User: The target is a heavy-metal-associated domain-containing protein from Thermoleophilia bacterium.

Target sequence: MRESIQLHEIRCERCVNRLATALAPIKGLVEARVEMGTSSIIVEYAEGSQAEVNEAIKKAGFAVLDRFELPSTSTGTSVPVPG

Starting antibody Fv, numbered sequentially along each chain: VH: EVQLVESGGGLVQPGGSLRLSCAASGFTFEYHYMHWVRQAPGKGLEWVAYIQPDLDETSYADSVKGRFTISADTSKNTAYLQMNSLRAEDTAVYYCARDDLGYILEFIFHYWGQGTLVTVSS VL: DIQMTQSPSSLSASVGDRVTITCRASQSIYKRLAWYQQKPGKAPKLLIYSASRLESGVPSRFSGSRSGTDFTLTISSLQPEDFATYYCQQSSISGGTFGQGTKVEIK

Predicted complex (target, then binder):
């Protein structure tokens, strides 16, 4: 499952570290990226891992505001948005 | 602007010790993973170690485990690599590098210092 | 441990040529691959991360792609400033591994 999860206020670099510490041990997790500008995370994980992802977000101290399922990752995307 | 400046390289005999420094500026030092990556003359890149000061987390490549110690002084925004029991194969340019925040499962080196040369020779 | 096999180890090309460099991972690394450029006497410079994302300030003639465990860096039209050594890096947090490098030389 791949999704974008809107969280209540990712406003600091320490917040990113708390999310990282909580999410990184999840064995079913294959993608995890924090987007501070939109206060969201992008996650991709094995179907049996959703509860672990949810618990990690809660343990890191964040409330979920919204969730959006995203398309599966494509090979061959070759032109990223310039930063 | 992010800047990384290595220092402390030089000539040392096998079995000797040396301490490298990486002075950092332009970001909140304690929240970033700081890495050492080395390159032997005419060879490729080899990751050596990292520290994350806020999490008090370190890791080492097998080739240096037990001989090298990475540390940080957050009051000086400086990472250190203490190299003990040096061998000829440790001869390299040592770069410090910073990854970017937000890529939780990856270390991507967006910023590099200029490197400092360590020569281990009789 | 994940091994990265980079090919070729060197190549000669002319300005304007299309250049392709390949890395293969010994097991799945998903999109966790970066490409770096290094010129003599200089630190490496990030070009591509997450297999296909272009770093800010990198010319659009550089692109990256993935097919399973095979990763490709492409330079669509080689410029004089592109003569350098290129490294792939599997970027997993378990201590990433670099390929051995590809030297791109003027023909």
């Amino acid at each position: 499952m791949r999704e974008s999860i809107q969280l209540h206020e990712i406003r600091c670099e320490r917040c990113v570290n708390r999310l990282a510490t909580a999410l990184a041990p999840i064995k079913g997790l294959v993608e995890a990226r924090v987007e501070m500008g939109t206060s969201s995370i992008i996650v991709e994980y094995a179907e049996g891992s959703q509860a672990e992802v949810n618990e990690a977000i809660k343990k890191a101290g964040f409330a979920v505001l919204d969730r959006f399922e995203l398309p599966s990752t494509s090979t061959g995307t070759s032109v990223p948005v310039p930063g | 602007e992010v800047q990384l400046v290595e220092s402390g390289g030089g000539l040392v005999q096998p079995g000797g010790s040396l301490r490298l420094s990486c002075a950092a500026s332009g970001f909140t030092f304690e929240y970033h993973y700081m890495h050492w990556v080395r390159q032997a003359p005419g060879k490729g890149l080899e990751w050596v170690a990292y520290i994350q000061p806020d999490l008090d987390e370190t890791s080492y490549a097998d080739s240096v485990k037990g001989r090298f110690t990475i540390s940080a002084d957050t009051s000086k925004n400086t990472a250190y690599l203490q190299m003990n029991s040096l061998r000829a194969e440790d001869t390299a340019v040592y770069y410090c590098a910073r990854d970017d925040l937000g890529y939780i499962l990856e270390f991507i080196f967006h910023y590099w210092g200029q490197g400092t040369l360590v020569t281990v020779s009789s | 441990d994940i091994q990265m096999t980079q090919s070729p180890s060197s190549l000669s090309a002319s300005v304007g040529d299309r250049v392709t460099i390949t890395c293969r991972a010994s097991q799945s690394i998903y999109k966790r691959l970066a490409w770096y450029q290094q010129k003599p006497g200089k630190a490496p410079k990030l070009l591509i991360y997450s297999a296909s994302r272009l770093e800010s300030g990198v010319p659009s003639r550089f692109s990256g792609s993935r097919s399973g465990t095979d990763f490709t860096l492409t330079i669509s039209s080689l410029q004089p400033e592109d003569f350098a050594t290129y490294y792939c890096q599997q970027s997993s947090i378990s201590g990433g591994t670099f390929g051995q490098g590809t030297k791109v030389e003027i023909k």

Every structure and binding effect discussed here is computed, not measured.

What does L to D at VH position 101 do?

Reply: Predicted affinity decreases. In CDR-H3, L101 rests against target E13, whereas the mutant cannot be placed reliably. Aspartate probably trades a useful nonpolar surface for repulsion from that glutamate.

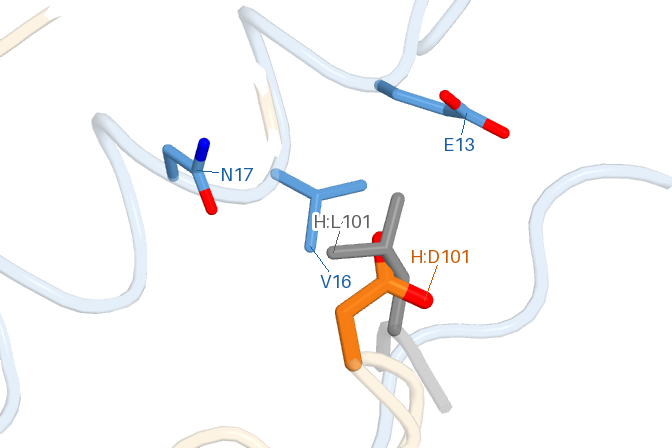
VH L to D at position 101 near target E13, V16 and N17, with the old side chain gray, the new one orange and target residues blue. Only one of the repeated predictions is pictured each time, with dashes for its possible hydrogen bonds; some don't hold up in repeat predictions, and the text doesn't count them.

User: And L to H at VH position 55?

Reply: Computed binding is essentially unchanged. This CDR-H2 leucine only grazes target T21, and histidine finds no lasting partner. Nearby contacts shuffle without net benefit, so the starting design remains the incumbent.

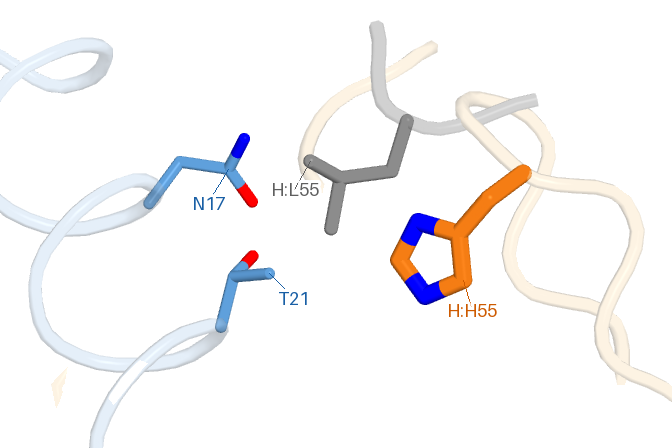
VH L to H at position 55, with target N17 and T21.

User: What about R to K at VL position 32?

Reply: The mutant is expected to be a weaker binder. R32, in CDR-L1, hydrogen-bonds to the backbone of target V30, and with lysine the binding pose is uncertain. Both are positively charged, so arginine's reach and hydrogen-bonding geometry likely matter.

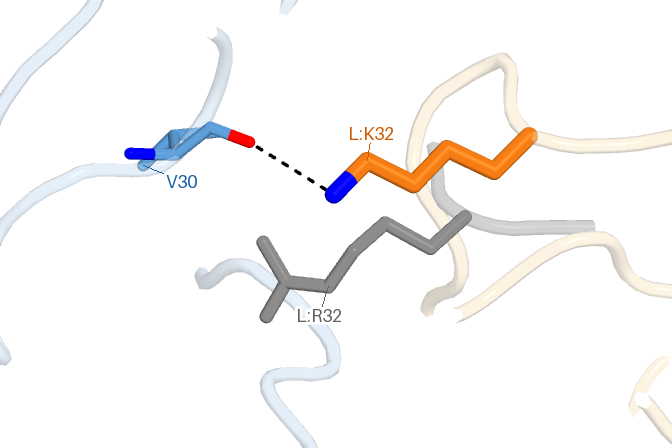
VL R to K at position 32, with target V30.

User: How does S to T at VL position 52 fare?

Reply: Predicted affinity holds level. Neither residue engages the target consistently from this CDR-L2 position, so the added methyl group has little to act on.

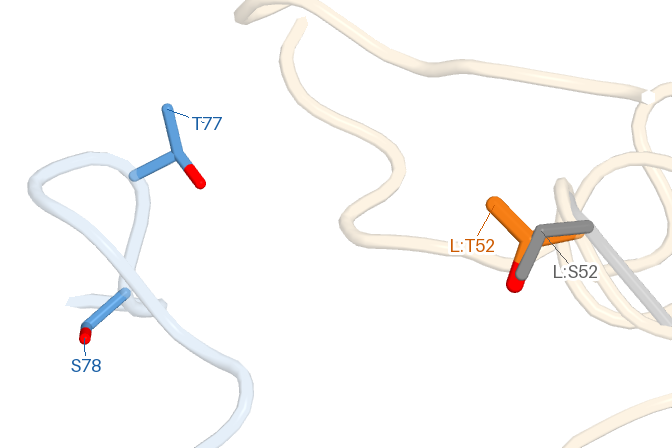
VL S to T at position 52, with target T77 and S78.

User: And L to F at VH position 105?

Reply: This is predicted to diminish binding. L105 lies along target L29, V30, E31 and A32, while phenylalanine yields no dependable pose. A rigid ring may be too bulky for a surface that leucine fits.

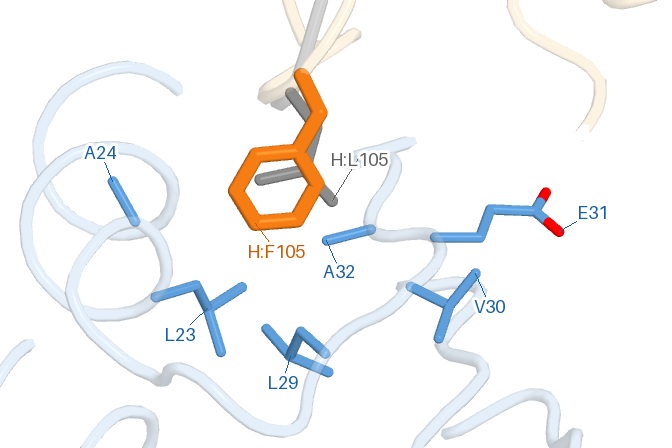
VH L to F at position 105, with target L23, A24 and L29 through A32.

User: What happens with I to K at VH position 104?

Reply: Computed binding goes down. I104 nestles among target A20, A24, A32 and V34, and its backbone hydrogen-bonds to that of A32. The lysine mutant has no trustworthy placement, plausibly because burying a charge in this nonpolar patch is costly.

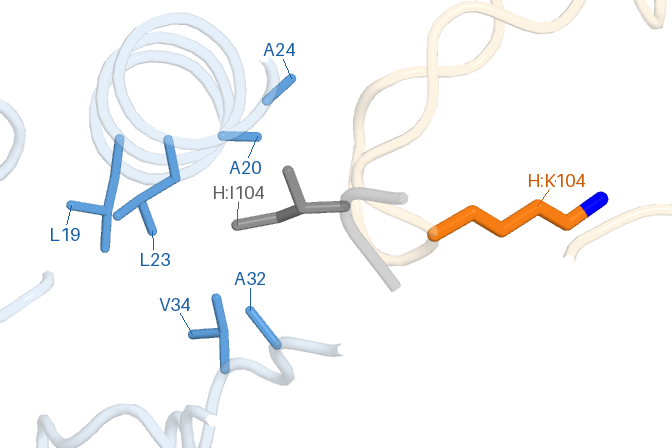
VH I to K at position 104, with target L19, A20, L23, A24, A32 and V34.

User: And G to M at VH position 102?

Reply: Predicted affinity increases sharply, making this mutant the incumbent. Glycine offers only a backbone hydrogen bond to target V34. Methionine keeps it and adds side-chain contact with target V16, V34 and M36, although VH I104 loses touch with V34. The flexible, nonpolar chain appears to cover hydrophobic surface that glycine leaves unused.

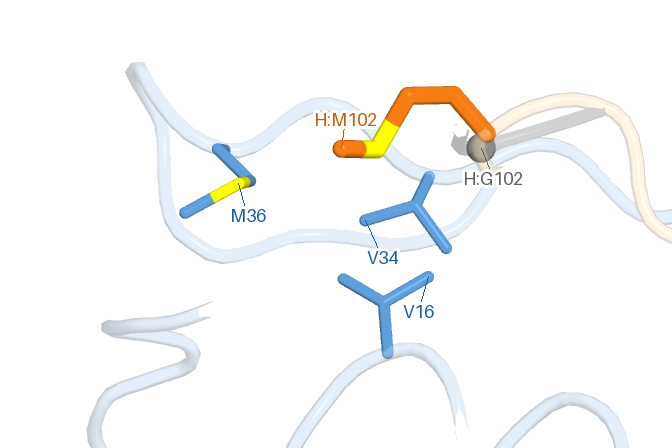
VH G to M at position 102, with target V16, V34 and M36.

User: With M102 in place, what does L to V at VH position 55 do?

Reply: Computed binding hardly moves. The shorter valine gives up leucine's glancing contact with target T21, which apparently contributes little. The incumbent stays.

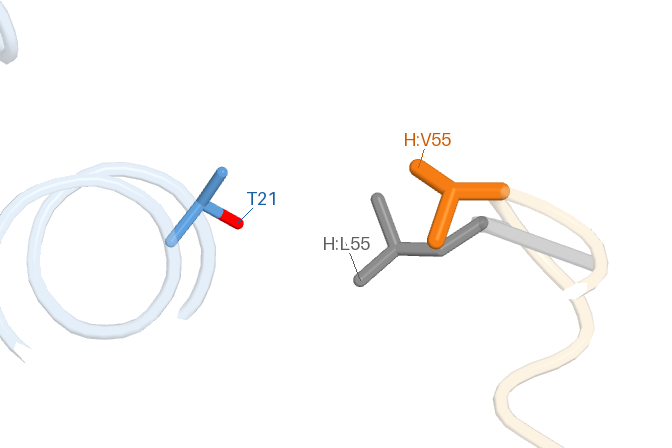
VH L to V at position 55, with target T21.

User: What about Y to Q at VH position 103?

Reply: A weaker binder is expected. Both residues lie against target R33, and VH I104 even regains target V34, so the contacts alone do not explain it. An aromatic face may suit arginine better than an amide does, through stacking or cation–π attraction.

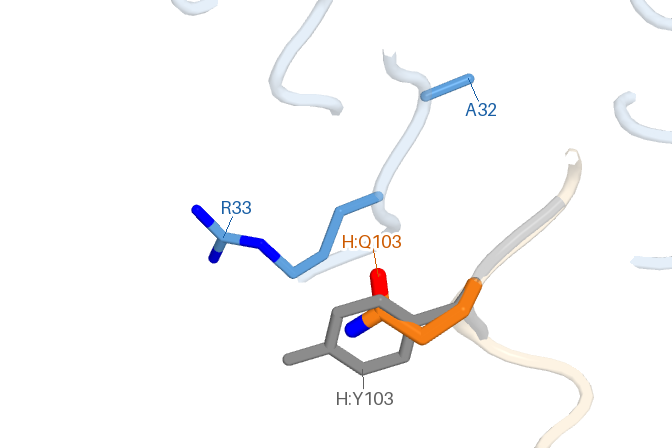
VH Y to Q at position 103, with target A32 and R33.

User: And D to Y at VH position 54?

Reply: Predicted affinity decreases steeply, and the pose becomes unreliable. D54, in CDR-H2, only brushes target N17, which hardly accounts for so large an effect. The ring might crowd the interface, or the lost negative charge might matter.

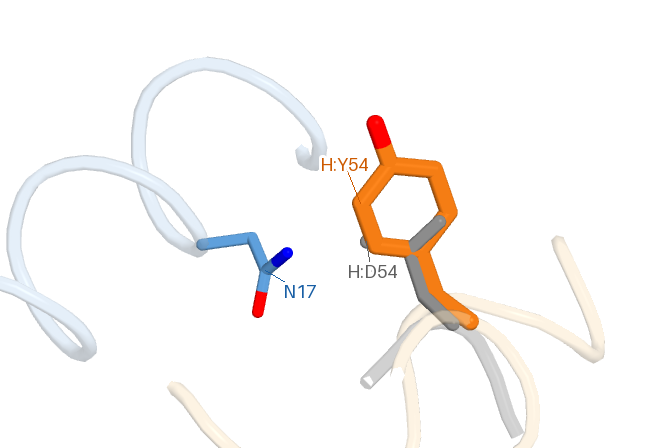
VH D to Y at position 54, overlaid on the earlier design's pose, with target N17.

User: How does Y to F at VH position 31 fare?

Reply: It is predicted to boost binding and becomes the incumbent, retaining M102. In CDR-H1, Y31 touches target E13, R14 and N17 and hydrogen-bonds to R14. Phenylalanine loses that bond but stays against E13 and R14, with a backbone hydrogen bond to N17. VH D54 gains a salt bridge with R14, so removing the hydroxyl may free that arginine for a charged partner.

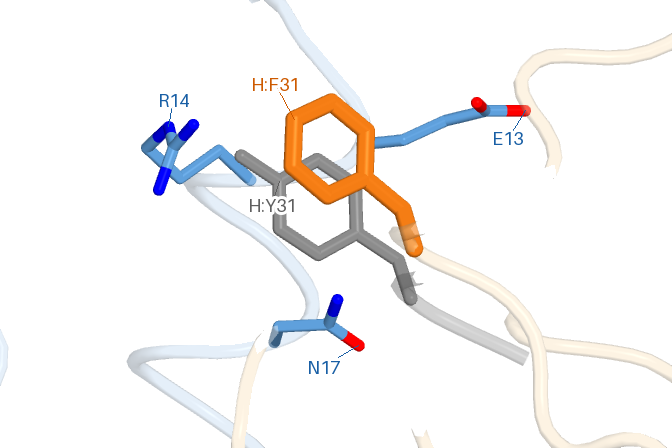
VH Y to F at position 31, with target E13, R14 and N17.

User: What about I to L at VH position 104?

Reply: Computed binding goes down substantially. Leucine keeps isoleucine's contacts with target L19, A20 and A32, including the backbone bond, and adds V34. However, VH L105 loses target V30 and VL Y30 loses target E44, while VL R32 gains a bond to the target's L29 backbone. Different branching may shift the neighbouring loops, suggesting that shape matters alongside hydrophobicity.

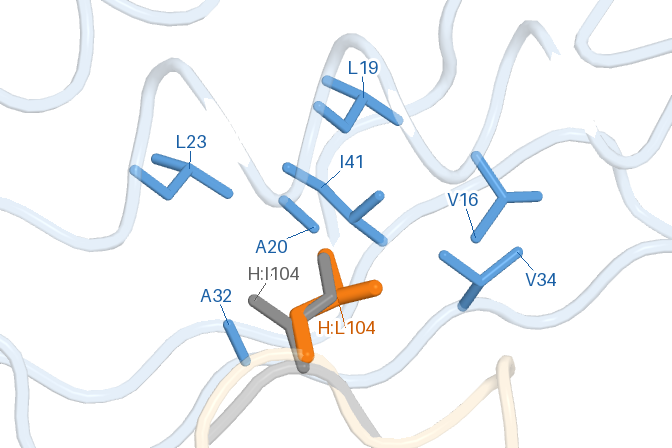
VH I to L at position 104, with target V16, L19, A20, L23, A32, V34 and I41.

User: And L to R at VH position 55?

Reply: This mutant is expected to be a stronger binder and takes over as incumbent, keeping F31 and M102. Where leucine skims target T21, arginine hydrogen-bonds to both N17 and T21, probably through a reach and polar tip that histidine and valine cannot match. VH I104 also picks up target L23 and A24. The gains seem to outweigh several losses, including VH D54's salt bridge with target R14.

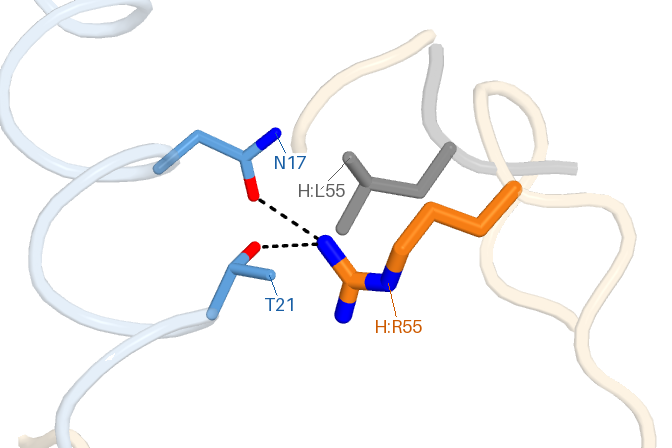
VH L to R at position 55, with target N17 and T21.

User: What does Y to P at VH position 103 do?

Reply: It is predicted to diminish binding greatly, leaving no credible pose. Proline removes the aromatic ring lying against target R33. It may also distort the backbone between VH M102 and I104, which both hydrogen-bond to the target's strand.

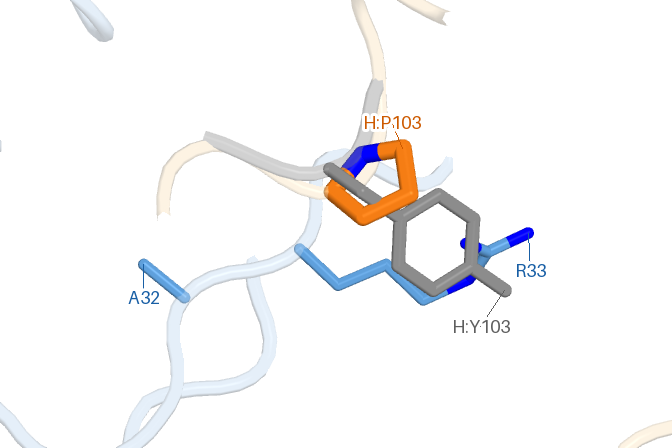
VH Y to P at position 103, with target A32 and R33.

User: And I to R at VH position 104?

Reply: A much weaker binder is expected. Isoleucine now sits among target L19, A20, L23, A24 and A32, and with arginine the complex cannot be modelled with confidence. As with lysine, a long, charged chain seems ill suited to this hydrophobic pocket.

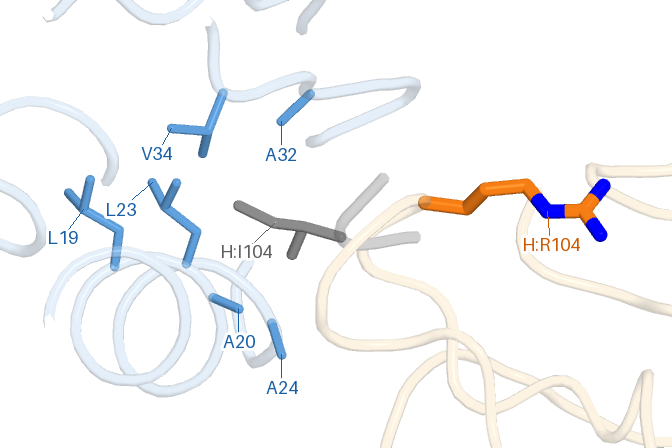
VH I to R at position 104, with target L19, A20, L23, A24, A32 and V34.

User: What about Y to G at VL position 30?

Reply: Predicted affinity decreases. This CDR-L1 tyrosine touches target V30, E31, E44 and S74 and hydrogen-bonds to E31, E44 and T73. Glycine keeps none of that, which likely explains the drop.

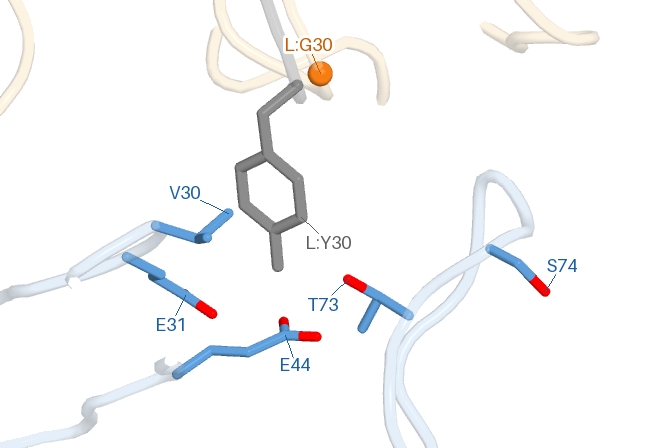
VL Y to G at position 30, with target V30, E31, E44, T73 and S74.

User: And R to S at VL position 53?

Reply: Computed binding stays about the same, so the mutation is not kept. R53, in CDR-L2, touches target V81 but sits near the like-charged target R33. Serine does neither, and the relieved repulsion may offset the lost contact.

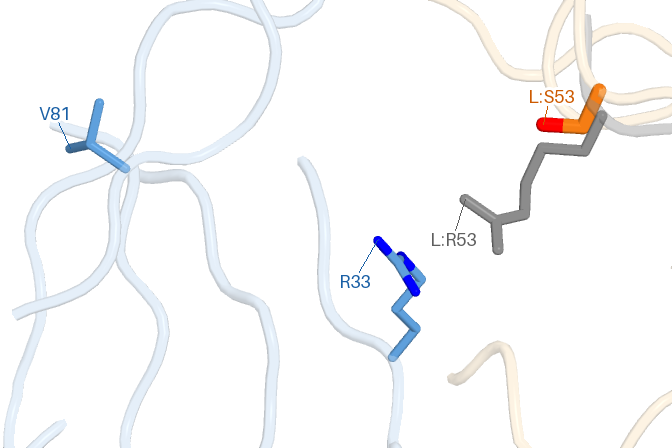
VL R to S at position 53, with target R33 and V81.

User: How does F to I at VH position 31 fare?

Reply: Predicted affinity shows no real change, and F31 stays. Isoleucine covers the same target residues, E13, R14 and N17, so a ring seems unnecessary. VH E30 and D54 gain salt bridges with R14, perhaps offset by lost hydrogen bonds from VH T28 to target E13 and VL K31 to target T73.

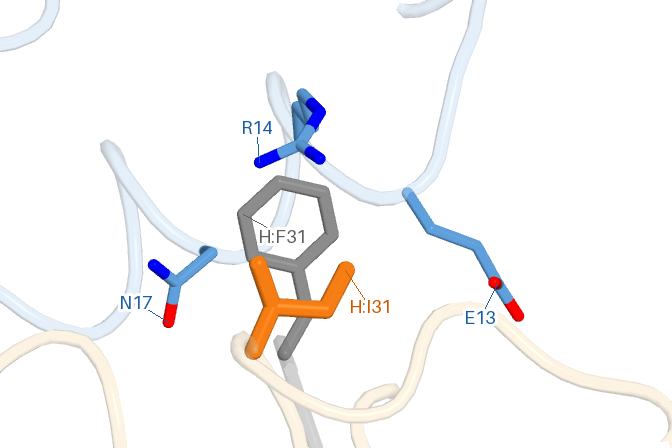
VH F to I at position 31, with target E13, R14 and N17.

User: Which design is best overall?

Reply: The incumbent, with three VH mutations: Y to F at position 31, L to R at position 55 and G to M at position 102. It is expected to be a far stronger binder than the starting design, and its interface is modelled confidently.

Final sequence: VH: EVQLVESGGGLVQPGGSLRLSCAASGFTFEFHYMHWVRQAPGKGLEWVAYIQPDRDETSYADSVKGRFTISADTSKNTAYLQMNSLRAEDTAVYYCARDDLMYILEFIFHYWGQGTLVTVSS VL: DIQMTQSPSSLSASVGDRVTITCRASQSIYKRLAWYQQKPGKAPKLLIYSASRLESGVPSRFSGSRSGTDFTLTISSLQPEDFATYYCQQSSISGGTFGQGTKVEIK

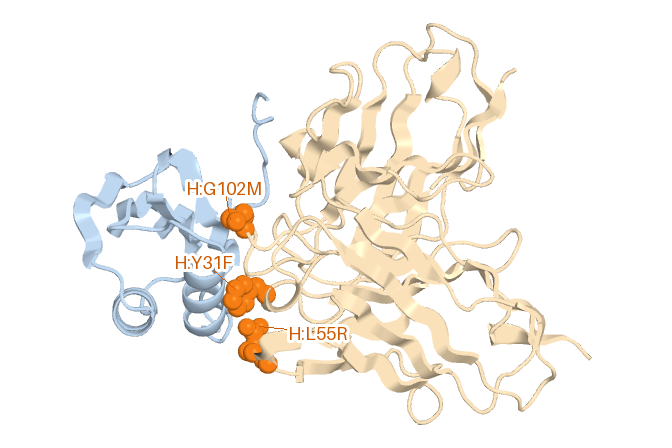
The final complex, with the target pale blue, the binder pale orange and side chains differing from the start as orange spheres.

User: What does this target want from a binder?

Reply: The predictions favor a largely nonpolar CDR-H3 whose backbone pairs with target A32 and V34. In VH, that means leucine at 101, methionine at 102 covering target V16, V34 and M36, tyrosine at 103 against target R33, isoleucine at 104 in the hydrophobic pocket, and leucine at 105.

Around that core, they favor a nonpolar side chain at VH 31, arginine at VH 55 reaching target N17 and T21, and the hydrogen bonds of VL Y30 and R32. VL 52 and 53 tolerate the substitutions tried.

They argue against charge at VH 101 or 104, glutamine or proline at VH 103, aromatic bulk at VH 54 or 105, and glycine at VL 30. Even conservative swaps, leucine at VH 104 or lysine at VL 32, lower predicted affinity.